# Fitting a helical minibinder to a sporulation domain-containing protein

A protein surface that mixes charged and nonpolar groups poses two problems for a binder: the nonpolar groups need shelter from water, while any charges buried in the process need partners. The site on this sporulation domain-containing protein from Thauera phenylacetica was such a surface, with aspartate, lysine and arginine sharing a helix with alanine and leucine.

Target sequence: MQAPPPAVPAQQAPAPVVEASLQPAPAAPPAPPRNERIYLQVGSFENPSEADNLKARLALSGIQASAQRAQLPDGRVVHRVRVGPFAKPEDMNPMRARLSDAGFNASVSRNQ

Starting sequence of the 71-residue minibinder: NEEEEEEETQAYLRFFRKIYLAHLAAMDAYFDKNGISKKERRRIKRKFKKRFVKMILKYLERKRAARAAQQ

The predicted pose of the binder on its target:
Amino acid sequence: MQAPPPAVPAQQAPAPVVEASLQPAPAAPPAPPRNERIYLQVGSFENPSEADNLKARLALSGIQASAQRAQLPDGRVVHRVRVGPFAKPEDMNPMRARLSDAGFNASVSRNQ
Amino acid sequence: NEEEEEEETQAYLRFFRKIYLAHLAAMDAYFDKNGISKKERRRIKRKFKKRFVKMILKYLERKRAARAAQQ
């Protein structure tokens, strides 16, 4: 990776391009109704950096995952890394296969 | 708010993925030209992926710290 002279910046993304392009994310499409949302949960972490690590690894595999903050009954805060939402279980099946092929384990979870 | 922060993070991740794939394509072209074995290609790509993920995390940590400083 570094042995051939690739045009890879050593330790950082090209800063000006990254900074300039970080503003204009397109709006997400409308989500299904809240009471019908299901997700594939790939991980749960107290440390948000670990959730970011998993999100980054998923993203490089072409899988968009988000972290959802939740407070447990004992007061601890966790960051759940989830793929979705999905309206129907059959909509999950292609993504479940992609996650498995990429080496990730996921469980079905409901909103919240 | 958390929803805006998450959307911004997703925009960064989509952008980083595009850059990552472009580098992989350039690496493959180099590997083909130089006859690099499949085993060596996997090793090089694995190391590159690990370094690229570390770079993404440093960037996300800087964004989080900058956001906290605005409070």

All structures and binding effects here were computed rather than measured, and may be mistaken. Each design was made from, and compared with, the best one so far, called the template.

## Leu13Phe

Leu13, in the binder's first helix, lay against target Lys55, Ala56 and Ala59. Its mutation to phenylalanine was predicted to be neutral and was not kept. The ring met the same residues, while binder Leu60 lost contact with target Asp52. The patch apparently accommodated extra bulk without rewarding it.

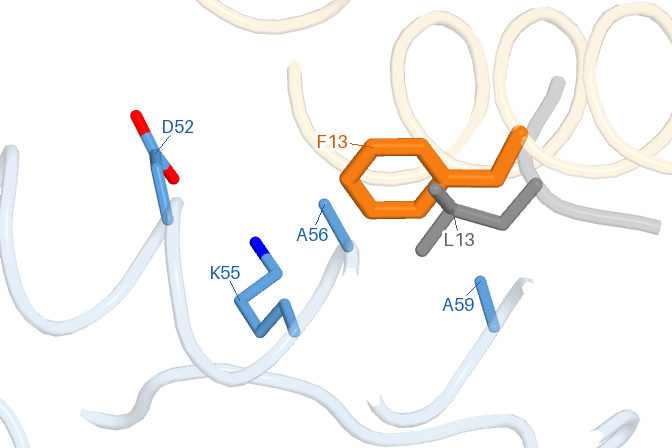
Leu13Phe, with the old side chain in gray, the new one in orange, and target Asp52, Lys55, Ala56 and Ala59 in blue. In every panel, a dashed line is a polar contact in that particular model; the discussion ignores those that don't recur across predictions.

## Lys47Leu

Lys47, in the binder's second helix, had no lasting contact with the target. With leucine there, the target was expected to be held about as tightly, so the template stood. Leucine found no partner either, which probably explained the indifference.

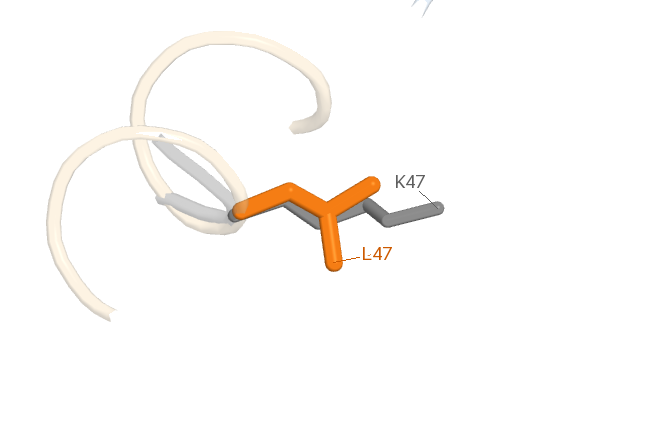
Lys47Leu, with the old binder overlaid on the new pose and no target residue close enough to show.

## Gln10Arg

Gln10, in the binder's first helix, rested on target Gln64 and hydrogen-bonded to the Ala65 backbone. The arginine variant was modelled to bind much like the template and was set aside. Arginine only grazed target Gln64, Ala65 and Ser66, but binder Arg14 now reached Gln64, perhaps compensating.

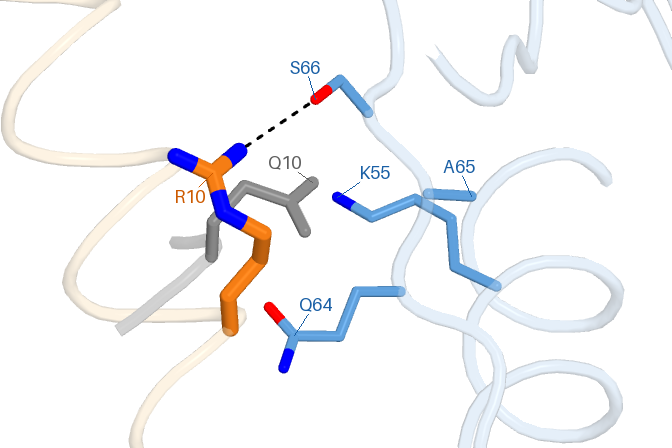
Gln10Arg beside target Lys55, Gln64, Ala65 and Ser66.

## Glu61Val and Arg64Leu

In the binder's second helix, Glu61 brushed target Ser49 and Arg64 formed a salt bridge with target Asp52. With valine and leucine in their places, predicted binding was far worse, and the pair was rejected. The binder could no longer be placed reliably, leaving its contacts unknown. Removing the salt bridge was a plausible cause, though neither mutation was tested alone.

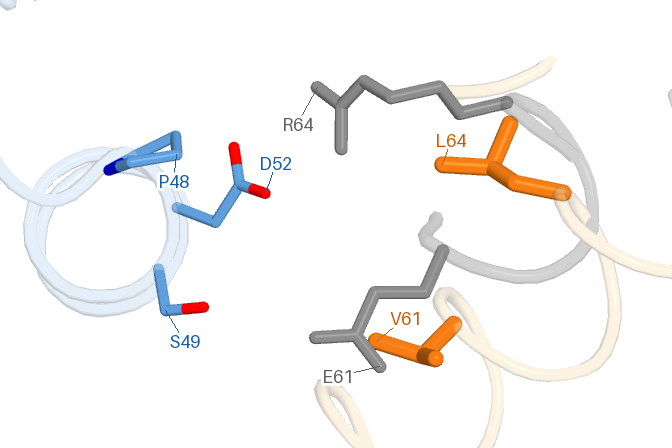
Glu61Val and Arg64Leu with target Pro48, Ser49 and Asp52.

## Phe52Met and Tyr59Phe

Binder Phe52 pressed against target Leu60, while Tyr59, also in the second helix, had no stable partner. Methionine and phenylalanine at these positions gave a design predicted to bind better, which became the template. The binder shifted, with Met52 only skimming target Leu60 and Phe59 still unengaged. These contacts did not explain the gain, and neither mutation could be credited separately.

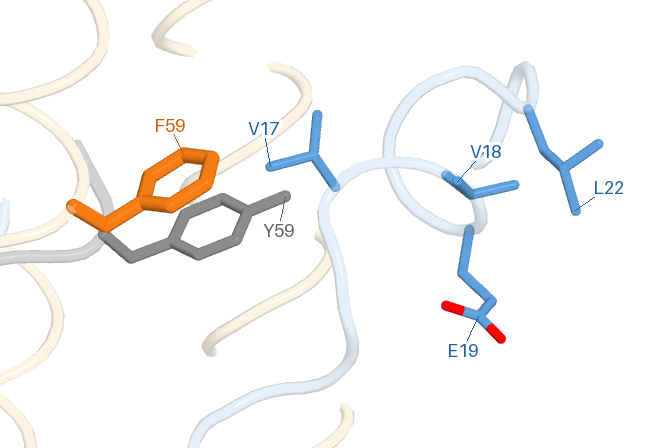
Tyr59Phe with target Val17, Val18, Glu19 and Leu22.

## Leu60Phe

The binder's own Leu60, in its second helix, lay against target Asp52. Phenylalanine there was expected to weaken the hold on the target, so leucine stayed. The ring made only glancing contact with Asp52, suggesting that it fitted less well than the smaller, branched side chain.

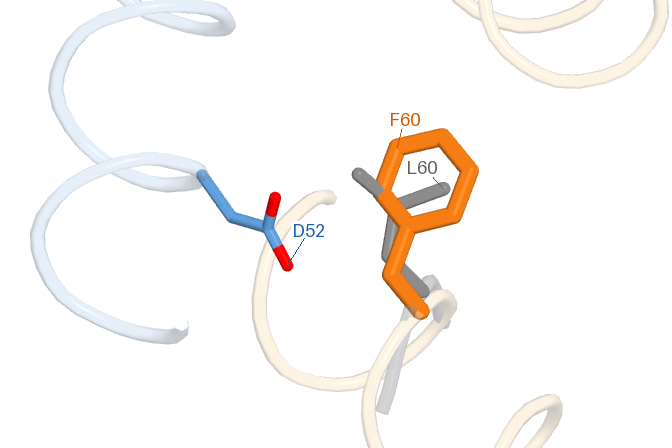
Leu60Phe near target Asp52, with the old binder overlaid on the new pose.

## Phe16Trp and Met27Ile

In the template's first helix, Phe16 touched target Pro14 and Met27 made no regular contact. The variant with tryptophan and isoleucine was computed to bind less tightly and was dropped. Neither new residue engaged the target, and binder Leu57 parted from target Asn53. The lost packing may have mattered, but the two mutations' effects could not be separated.

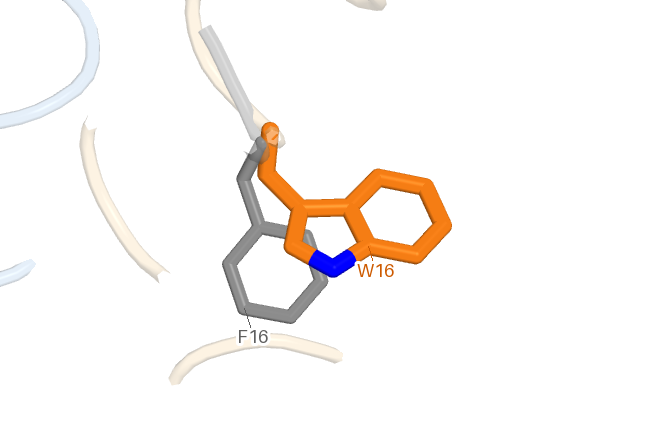
Phe16Trp, with the old binder overlaid on the new pose and no target residue within drawing range.

## Ala26Tyr and Arg64Ile

Ala26, in the binder's first helix, had no steady partner, whereas Arg64 leaned on target Pro48 and paired with Asp52. With tyrosine and isoleucine substituted, the modelled interface bound worse, and the template was retained. Tyr26 found no partner, and Ile64 scarcely reached Asp52. Isoleucine cannot offset a negative charge, so the result again pointed to the salt bridge without isolating it.

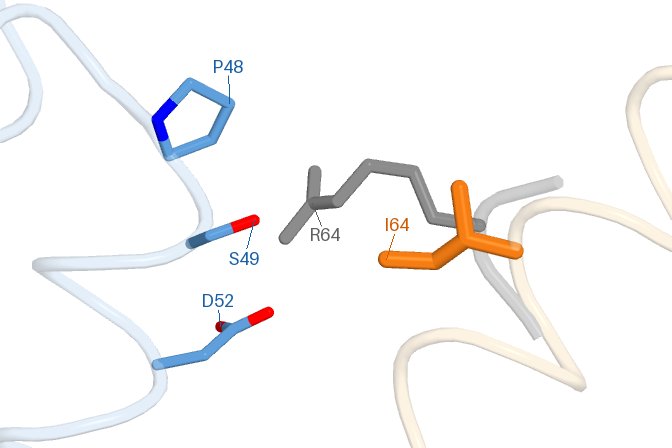
Arg64Ile beside target Pro48, Ser49 and Asp52.

## Ala26Leu and Lys49Leu

Binder Ala26 was unengaged, while Lys49, in the second helix, lay on target Leu60 and hydrogen-bonded to Ser61. Leucine at both positions was predicted to be a neutral change and was not adopted. Leu49 kept the packing without the hydrogen bond. Binder Arg17 and Met52 settled against target Ser61 and Leu60, respectively, while binder Val53 left target Arg57, so gains and losses may have cancelled.

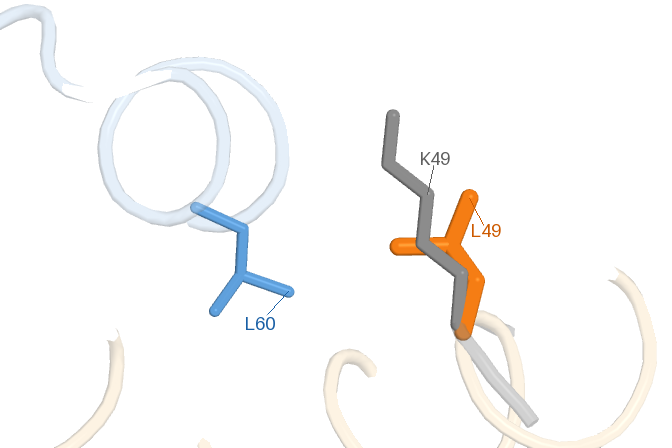
Lys49Leu near target Leu60, with the old binder overlaid on the new pose.

## Leu13Tyr

Binder Leu13 still covered target Lys55, Ala56 and Ala59. With tyrosine there, the target was expected to be held more weakly, and the mutation was discarded. Tyrosine kept those neighbours, and binder Phe15 reached target Val17, but binder Arg64 lost target Pro48. Since phenylalanine had been tolerated, the added hydroxyl may have been costly to bury, although the template had also changed in between.

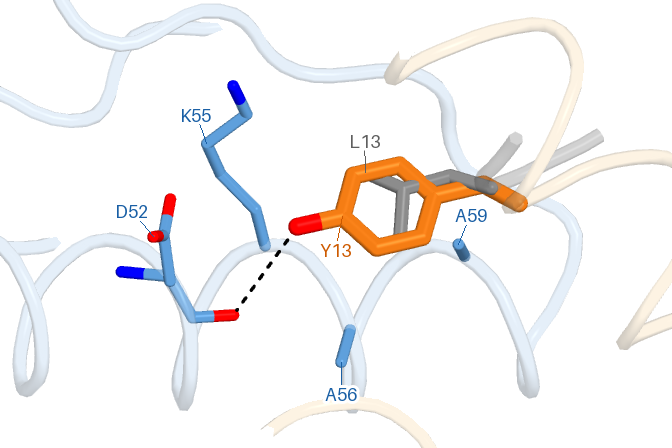
Leu13Tyr beside target Asp52, Lys55, Ala56 and Ala59.

## Arg17Tyr

Arg17, in the binder's first helix, hydrogen-bonded to the backbone of target Leu60 and touched Gly62. The tyrosine variant was predicted to bind more tightly and became the template. Tyr17 spread over target Leu60, Ser61 and Gly62, and binder Met52 closed on Leu60, though binder Leu13 lost target Lys55. Glycine leaves the backbone exposed, so a flat ring plausibly covered this helix end better than a flexible, charged chain.

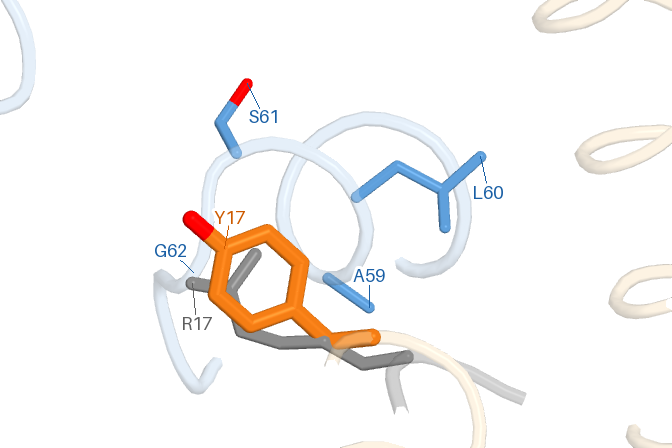
Arg17Tyr beside target Ala59, Leu60, Ser61 and Gly62.

## Leu57Val

Leu57, in the template's second helix, rested on target Asp52. With valine, the interface was computed to bind better, and the mutation was carried forward. Val57 touched both Asp52 and Asn53, so the shorter side chain may have seated more comfortably. The accompanying shift had apparent costs: binder Glu61 approached the like-charged Asp52, binder Leu13 left target Ala59, and binder Arg64 lost a hydrogen bond to target Ser49.

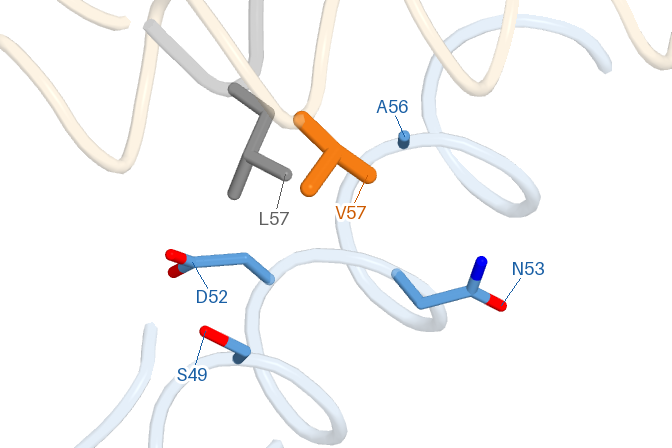
Leu57Val beside target Ser49, Asp52, Asn53 and Ala56.

## Ile44Val

Ile44, in the binder's second helix, made no persistent target contact. Trimming it to valine was predicted to be neutral, and isoleucine stayed. Valine was equally unengaged, so the missing carbon probably mattered little to the interface.

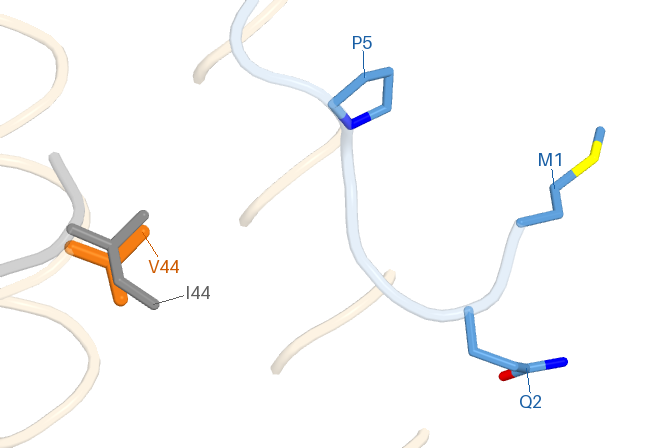
Ile44Val with target Met1, Gln2 and Pro5.

## Gln10Lys

Binder Gln10 still touched target Gln64 and bonded to the Ala65 backbone. Lysine was expected to leave the grip about the same and was not kept. It stayed on Gln64 but bonded to the target's Gly84 backbone instead. Elsewhere, new contacts included a salt bridge from binder Glu3 to target Arg37, while binder Arg14 lost its hydrogen bond to Gln64. As with arginine, one polar arrangement seemed to substitute for another.

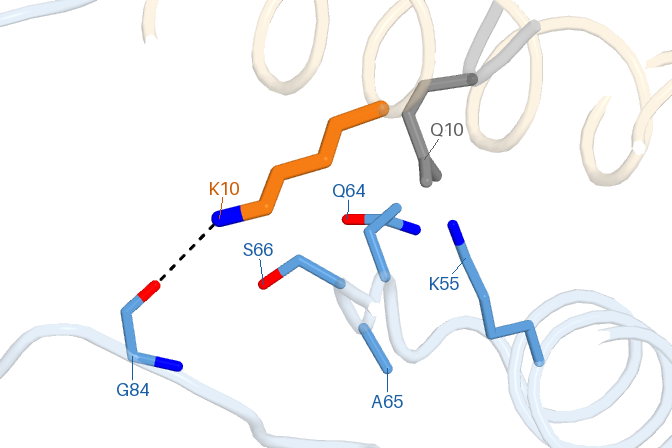
Gln10Lys beside target Lys55, Gln64, Ala65, Ser66 and Gly84.

## Glu61Lys and Arg62Ile

Binder Glu61 hydrogen-bonded to target Ser49 and sat near Asp52, while neighbouring Arg62 had no steady partner. The variant with lysine and isoleucine was modelled to bind about as tightly as the template, which was retained. Lys61 only brushed Asp52, Ile62 stayed unengaged, and binder Leu60 reached target Lys55. Relief of charge repulsion may have been offset by the lost hydrogen bond.

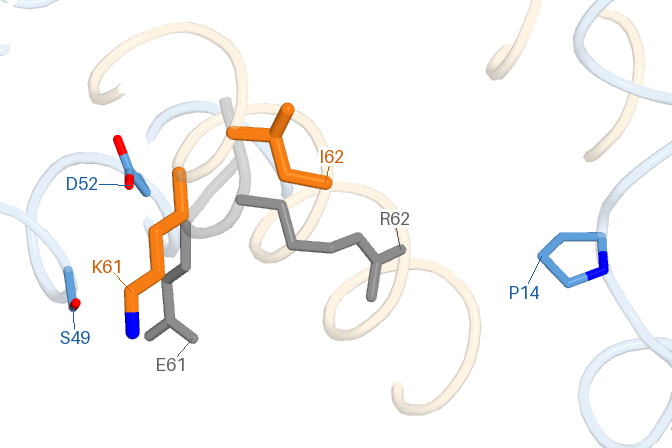
Glu61Lys and Arg62Ile with target Pro14, Ser49 and Asp52.

## Phe16Leu and His23Ile

In the template's first helix, Phe16 grazed target Leu60 and His23 grazed target Val8. With leucine and isoleucine there, predicted binding was essentially unchanged, and the pair was not adopted. Neither new residue held a contact, while binder Leu13 and Leu60 gained target Ala59 and Lys55, respectively. The old contacts were perhaps too light to be missed.

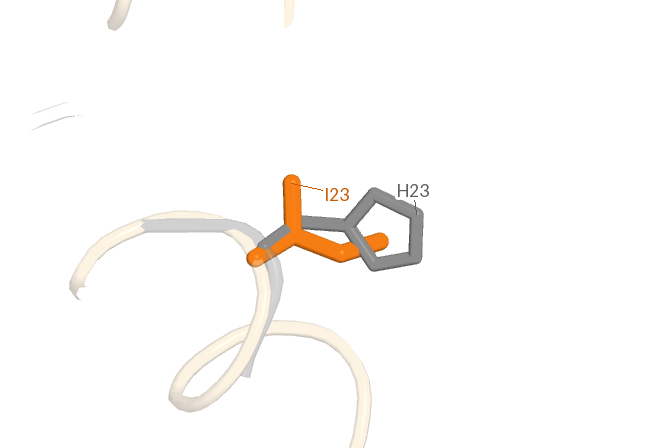
His23Ile, with the old binder overlaid on the new pose and no target residue near enough to draw.

## What this target wanted from a binder

The best design carried Arg17Tyr, Phe52Met, Leu57Val and Tyr59Phe. It had a confidently modelled interface and was predicted to bind far better than the starting design.

Its sequence: NEEEEEEETQAYLRFFYKIYLAHLAAMDAYFDKNGISKKERRRIKRKFKKRMVKMIVKFLERKRAARAAQQ

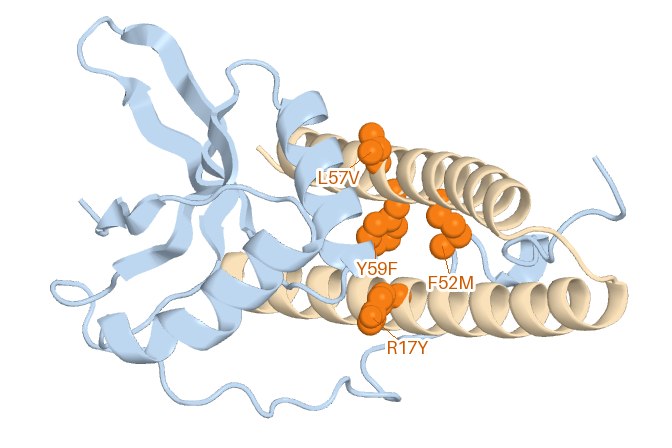
The whole final complex, with the target in pale blue, the binder in pale orange and the mutated side chains as orange spheres.

The predictions favored nonpolar cover around target Leu60, supplied by binder Tyr17, Tyr20, Met52, Ile56 and the chain of Lys49. Single mutations supported tyrosine at binder position 17, over the end of the target helix, and a compact valine at 57, against target Asp52 and Asn53. Met52 and Phe59 were favored only as a pair.

Near target Asp52, the predictions preferred leucine at binder position 60 and appeared to call for a positive charge at 64. Binder Glu6 paired with target Lys55 but was never varied, and position 10 accepted each long polar side chain tried. The predictions argued against tyrosine at binder position 13, phenylalanine at 60, Phe16Trp combined with Met27Ile, and both combinations that replaced Arg64 with a nonpolar residue.